The target is a 2Fe-2S iron-sulfur cluster-binding protein from Rhodococcus: MTIINYMAQDGSNHSVRLSDGESLMRGALRAGVPGMVAECGGDLTCGTCHVYISEDWLDRAGTRTGDEEELLDLMEDVRNVSRLACQITVRDDMEGLTVVVANNE

The starting design is an 83-residue minibinder: DLHLFNLIKKIGKKLKSKKDQKAFLKKMAEQNIKLYRKKIRFAKEQIKSGKLSKKEKKKKEKEIEKMKEMGKLYMRMLRKAMQ

Predicted starting complex, target first:
């Protein structure tokens, strides 16, 4: 069980306990985090699970897959710290990881 | 191309229900996003192959940027259809 912190665009903070193997997208959807739209449910067809990873956590969040990078290339407001939350599976070394939910609406 | 994008929007507006319009536009956007991802991937491999001249490589890079802009248009269509 690992706590992930989601900062929504409205300024609200959501601390969510995730199970091993759960994606950051799934945790946010289960907790009702504003802005986690996730229309495609993680199929890498929509890009509506976009988040920004805090720089302190980049090494622990893993790297973009090739398919993830391709979809990010077709999105607005992409930064070096952008990830698709469906592509990040929670691990124990992510305790307290903070993400900012992008404008997905 | 922009002509096809605009035609898809016109066809969607002719459907009888808002639910049918959203489903049609969502499906078309998803298909075209996939298409442009494949086109961009292929063009990037041509550049990586080392078989293009400097001039051809620059022209192919400009084509990739146009393909990305088309993909962004379909991404906006997808987001709008979800609302």
């Amino acid at each position: 069980m690992t706590i992930i912190n989601y900062m929504a665009q409205d300024g609200s903070n959501h601390s969510v306990r995730l199970s091993d193997g759960e994606s950051l997208m799934r945790g946010a959807l289960r907790a009702g985090v504003p802005g986690m739209v996730a229309e495609c449910g993680g199929d890498l067809t929509c890009g509506t699970c976009h988040v920004y990873i805090s720089e302190d956590w980049l090494d622990r969040a893993g790297t973009r897959t090739g398919d993830e990078e391709e979809l990010l290339d077709l999105m607005e407001d992409v930064r070096n710290v952008s990830r698709l939350a469906c592509q990040i599976t929670v691990r124990d070394d992510m305790e307290g990881l903070t993400v900012v939910v992008a404008n997905n609406e | 191309d922009l002509h096809l994008f605009n035609l898809i929007k016109k066809i969607g507006k002719k459907l009888k229900s808002k639910k049918d319009q959203k489903a049609f536009l969502k499906k078309m956007a998803e298909q075209n996003i996939k298409l442009y991802r494949k086109k961009i991937r292929f063009a990037k491999e041509q550049i990586k192959s080392g078989k293009l001249s400097k001039k051809e490589k620059k022209k192919k890079e400009k084509e990739i940027e146009k393909m990305k802009e088309m993909g962004k248009l379909y991404m906006r269509m997808l987001r709008k259809a979800m609302q």

The site on the target combines a helical stretch, where acidic D67, E70 and D73 lie beside hydrophobic L71 and L74, with loops that include E39, T45, C46 and N103 to E105. The binder faces it with helices 2 and 3. Every structure and outcome here comes from a prediction model, and nothing has been measured experimentally. All edits are to the binder.

What does E30M do, replacing a helix 2 glutamate that only grazes target T45? The candidate outperforms the start in silico and becomes the working design. M30 rests against target E39, C40 and T45, and binder I33 also meets T45, although a few contacts elsewhere drop away. The gain may owe more to removing a negative charge near target E39 than to the added packing.

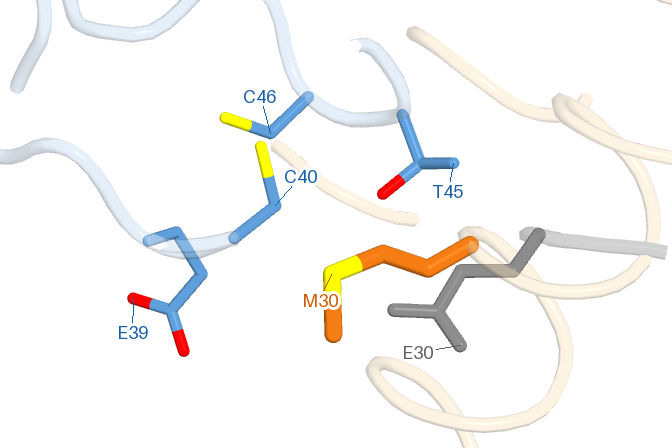
E30M beside target E39, C40, T45 and C46, with the old side chain gray, the new one orange and target residues blue. The close-ups each come from a single predicted structure, whose polar contacts are dashed; the text goes by what most predictions agree on, which may be fewer bonds.

How does K26Q fare, given that this helix 2 lysine forms a salt bridge with target E39? It underperforms the working design in silico and is dropped. Q26 hardly reaches E39, and binder M30 loses its contact there too. A neutral amide is probably a poor substitute for a positive charge opposite this acid.

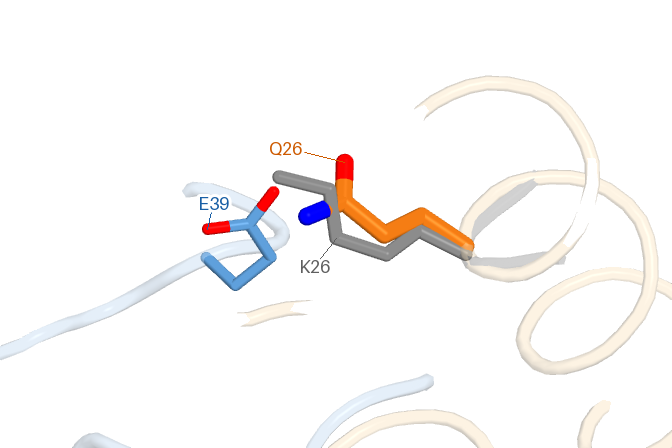
K26Q near target E39.

What follows from R37S, where the helix 2 arginine pairs with target D67 and E70, hydrogen-bonds to the L44 backbone and lies against L71? The result is about level, so R37 stays. Serine only brushes the target helix. Binder K44 picks up target E70 and binder R79 reaches the E105 backbone, while binder R76 loses its salt bridge to E76. The new contacts may offset the losses.

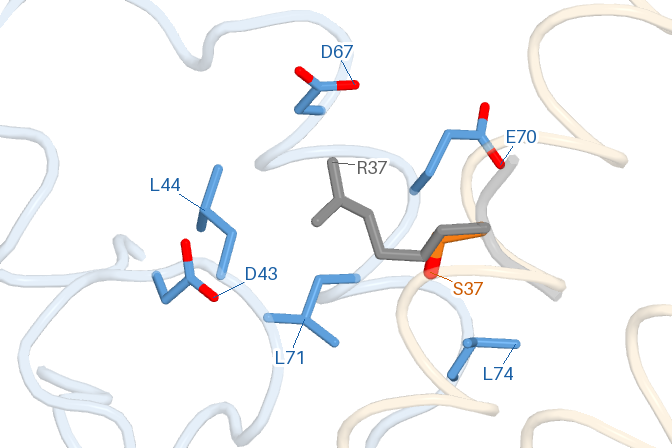
R37S among target L44, D67, E70, L71 and L74.

What is the effect of M75F in helix 3, where the binder's methionine touches target C46 and L71? In silico the candidate underperforms, and methionine is kept. The ring retains both contacts and adds target L74 and M75. The contacts do not explain the decline, a reminder that touching more residues need not mean a better fit.

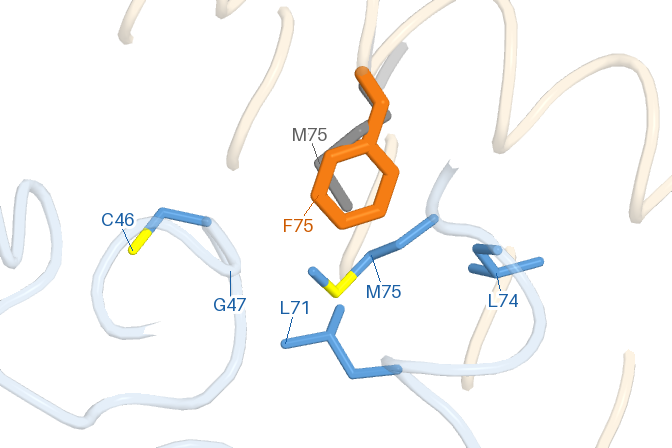
M75F beside target C46, L71, L74 and M75.

Does K26R, at the lysine paired with target E39, change anything? It roughly matches the working design, which keeps K26. Arginine makes the same salt bridge, suggesting that the charge matters more here than the shape of the group carrying it.

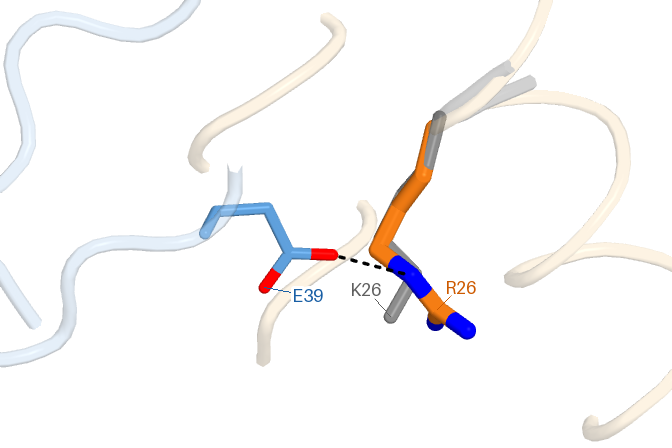
K26R opposite target E39.

What about R41H + R79L? In helix 2, R41 forms salt bridges with target D67 and E70, while in helix 3, R79 hydrogen-bonds to the backbone of target N103 and lies against N104. The pair underperforms in silico and is set aside. H41 hydrogen-bonds to E70 but makes neither salt bridge, and L79 only skims target T48 and N104. Either loss of polar contacts could be responsible.

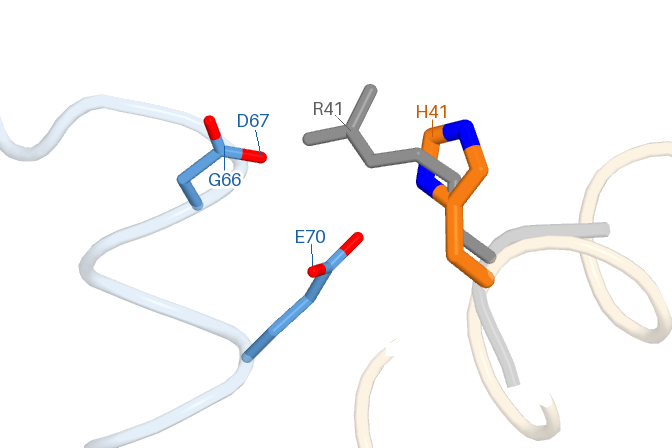
R41H near target G66, D67 and E70.

How does R41K + K72Y compare, changing the arginine between target D67 and E70 and a helix 3 lysine resting on target L74? There is little difference, and neither edit is carried forward. K41 keeps the D67 salt bridge, binder K44 takes over E70, and Y72 stays on L74 while hydrogen-bonding to the backbone of target D73. Both D67 and E70 still have positive partners, which may explain the tie.

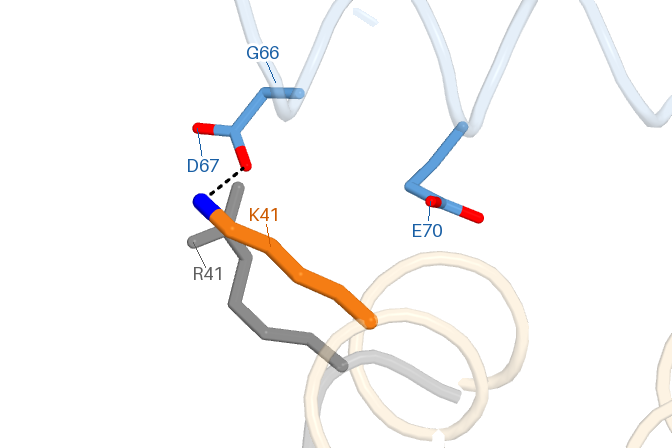
R41K near target G66, D67 and E70.

What happens with M30Q + L78Q, when M30 covers target E39, C40 and T45, and L78 in helix 3 sits against target C46? This candidate underperforms in silico by a wide margin and is discarded. Both glutamines settle on T45, Q78 with hydrogen bonds, but position 78 leaves C46 and binder M82 leaves target T48. The polar contacts apparently cannot replace the lost hydrophobic packing, though this pair alone cannot apportion the blame.

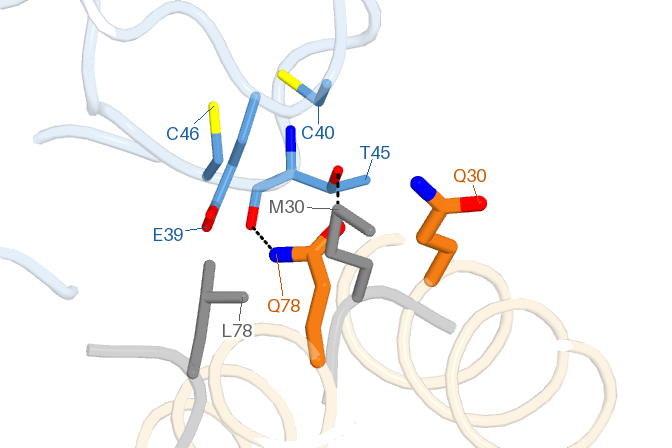
M30Q + L78Q beside target E39, C40, T45 and C46.

Where does R37A land, replacing the arginine that reaches target L44, D67, E70 and L71? It comes out about even, leaving the working design unchanged. Alanine scarcely meets E70, and binder K44 again pairs with that acid. The arginine seems dispensable despite its many contacts, perhaps because a neighbor can stand in.

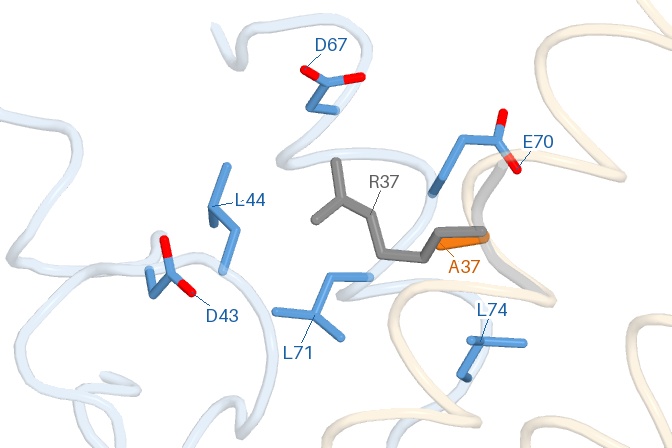
R37A among target L44, D67, E70, L71 and L74.

What comes of R37L + M75Y, which changes that same arginine along with the binder methionine touching target C46 and L71? Together the edits outperform the working design in silico, and both are carried forward. L37 lies against target E70, L71 and L74, while Y75 meets target L74 and M75. Binder K44 pairs with E70, and binder K26 adds packing against target E39. Better coverage of the hydrophobic patch is a plausible reason, but neither edit is tested alone.

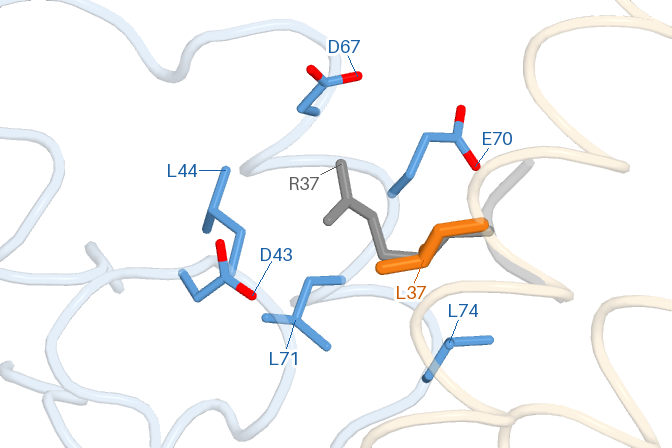
R37L among target L44, D67, E70, L71 and L74.

How does the new working design respond to M30I + L78V, at the methionine on target E39, C40 and T45 and the leucine on target C46? The candidate underperforms heavily in silico and is not kept. I30 only grazes E39 and T45, and V78 has no lasting contact with the target. Valine is hydrophobic but is probably too short to reach C46.

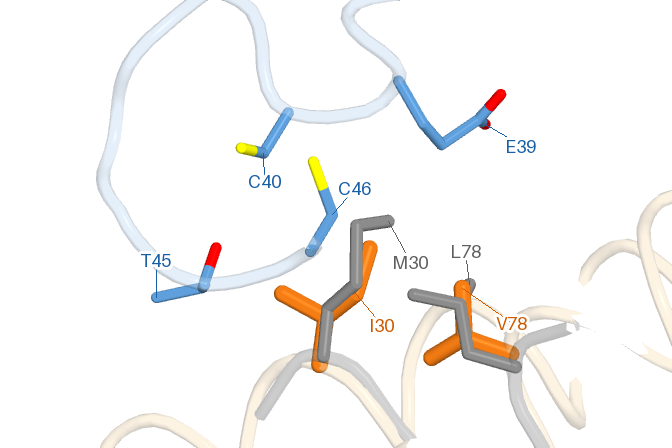
M30I + L78V beside target E39, C40, T45 and C46.

And M30I alone, at the same methionine on target E39, C40 and T45? It performs about on par with the working design, which retains M30. Isoleucine again makes only glancing contact, so close packing here appears optional. That points to L78V, alone or in concert with M30I, as the source of the previous large drop.

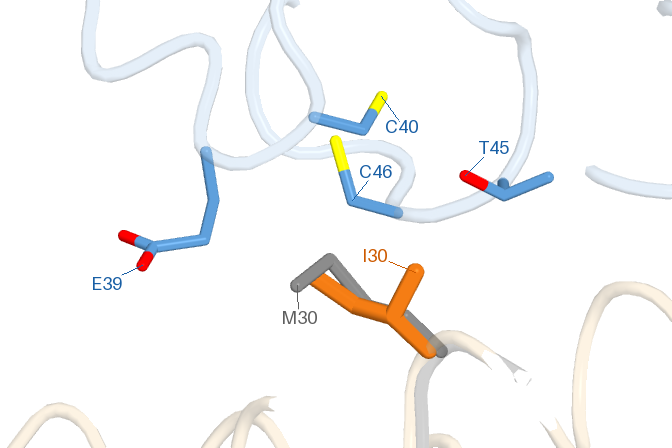
M30I beside target E39, C40, T45 and C46.

What does K26S + I40F bring to helix 2, where K26 pairs with target E39 and I40 just brushes target E70? The combination underperforms in silico, so both edits are dropped. S26 loses the salt bridge, and F40 settles on target E70 and L74 while binder L37 loses L74. The missing charge echoes K26Q, although competition between the ring and L37 may also contribute.

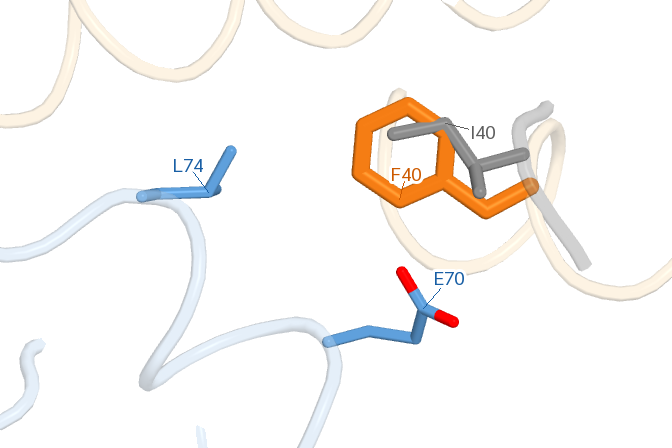
I40F beside target E70 and L74.

How does R79Q do, given that the arginine hydrogen-bonds to the backbone of target N103 and E105 and rests on N104? It underperforms in silico, and R79 remains. Glutamine loses those contacts and only skims target C46 and T48. It likely lacks the reach and positive charge that suit the target's acidic chain end.

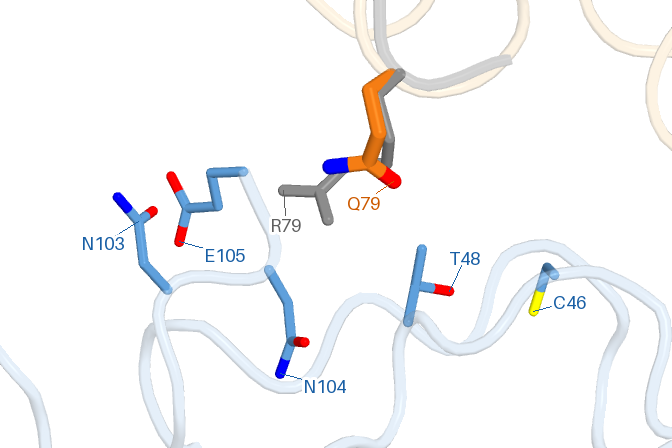
R79Q with target C46, T48, N103, N104 and E105.

What results from Y75M + R79I, where the tyrosine touches target L74 and M75 and the arginine holds target N103 to E105? In silico this candidate greatly underperforms the working design, which stands. The restored methionine touches target C46, I79 finds no stable partner, and binder K34 loses its salt bridge to target D43. Losing R79 probably hurts, as it does in R79Q, but the share due to Y75M cannot be separated.

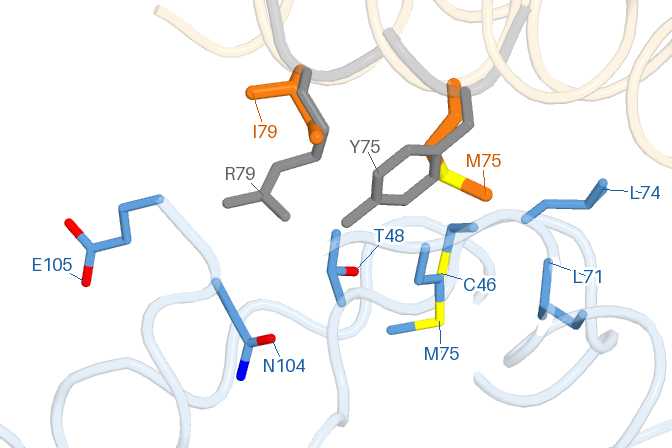
Y75M + R79I with target C46, L74, M75, N104 and E105.

What does M30Q do by itself, replacing the methionine against target E39, C40 and T45? The outcome is essentially unchanged, and M30 stays. Q30 touches C40 and hydrogen-bonds to T45, while binder M82 gains target E39 and binder K34 loses target D43. This supports the idea that position 30 mainly needs to avoid a negative charge. It also implicates L78Q in the earlier M30Q + L78Q result, though the working design then was different.

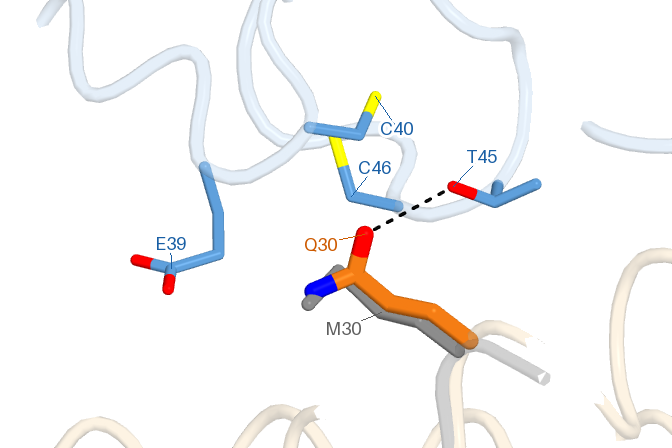
M30Q beside target E39, C40, T45 and C46.

The best design overall carries E30M + R37L + M75Y, far outperforms the start in silico and has a confidently predicted interface: DLHLFNLIKKIGKKLKSKKDQKAFLKKMAMQNIKLYLKKIRFAKEQIKSGKLSKKEKKKKEKEIEKMKEMGKLYYRMLRKAMQ

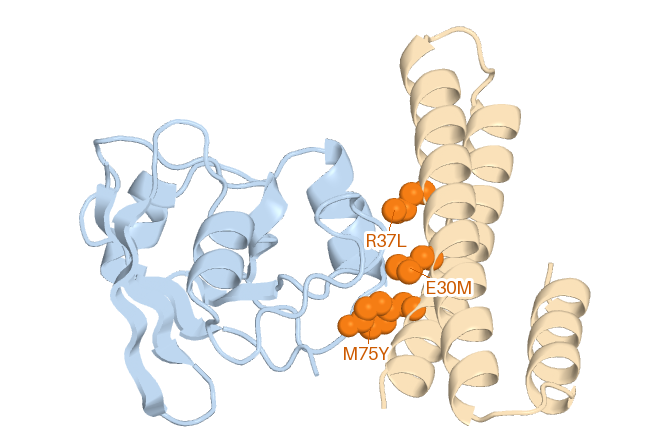
The final complex, with the target pale blue, the binder pale orange and the side chains changed by E30M + R37L + M75Y as orange spheres.

Against this target, the predictions favor hydrophobic contacts bordered by positive charges. On helix 2, they favor lysine or arginine at position 26, opposite target E39, and an uncharged residue at 30, where methionine, isoleucine and glutamine do about equally well. Leucine at 37 and tyrosine at 75 are favored as a pair over target L71, L74 and M75. Around them, binder K34, R41, K44, K68 and R76 form modelled salt bridges with target D43, D67, E70, D73 and E76, respectively, though none is tested alone.

On helix 3, the predictions favor arginine at 79 to reach the target's chain end and, judging from paired edits, leucine at 78 against target C46. For predicted binding, the things to avoid are glutamate at 30, a neutral residue at 26 or 79, a shorter or polar side chain at 78, and phenylalanine as a lone edit at 75.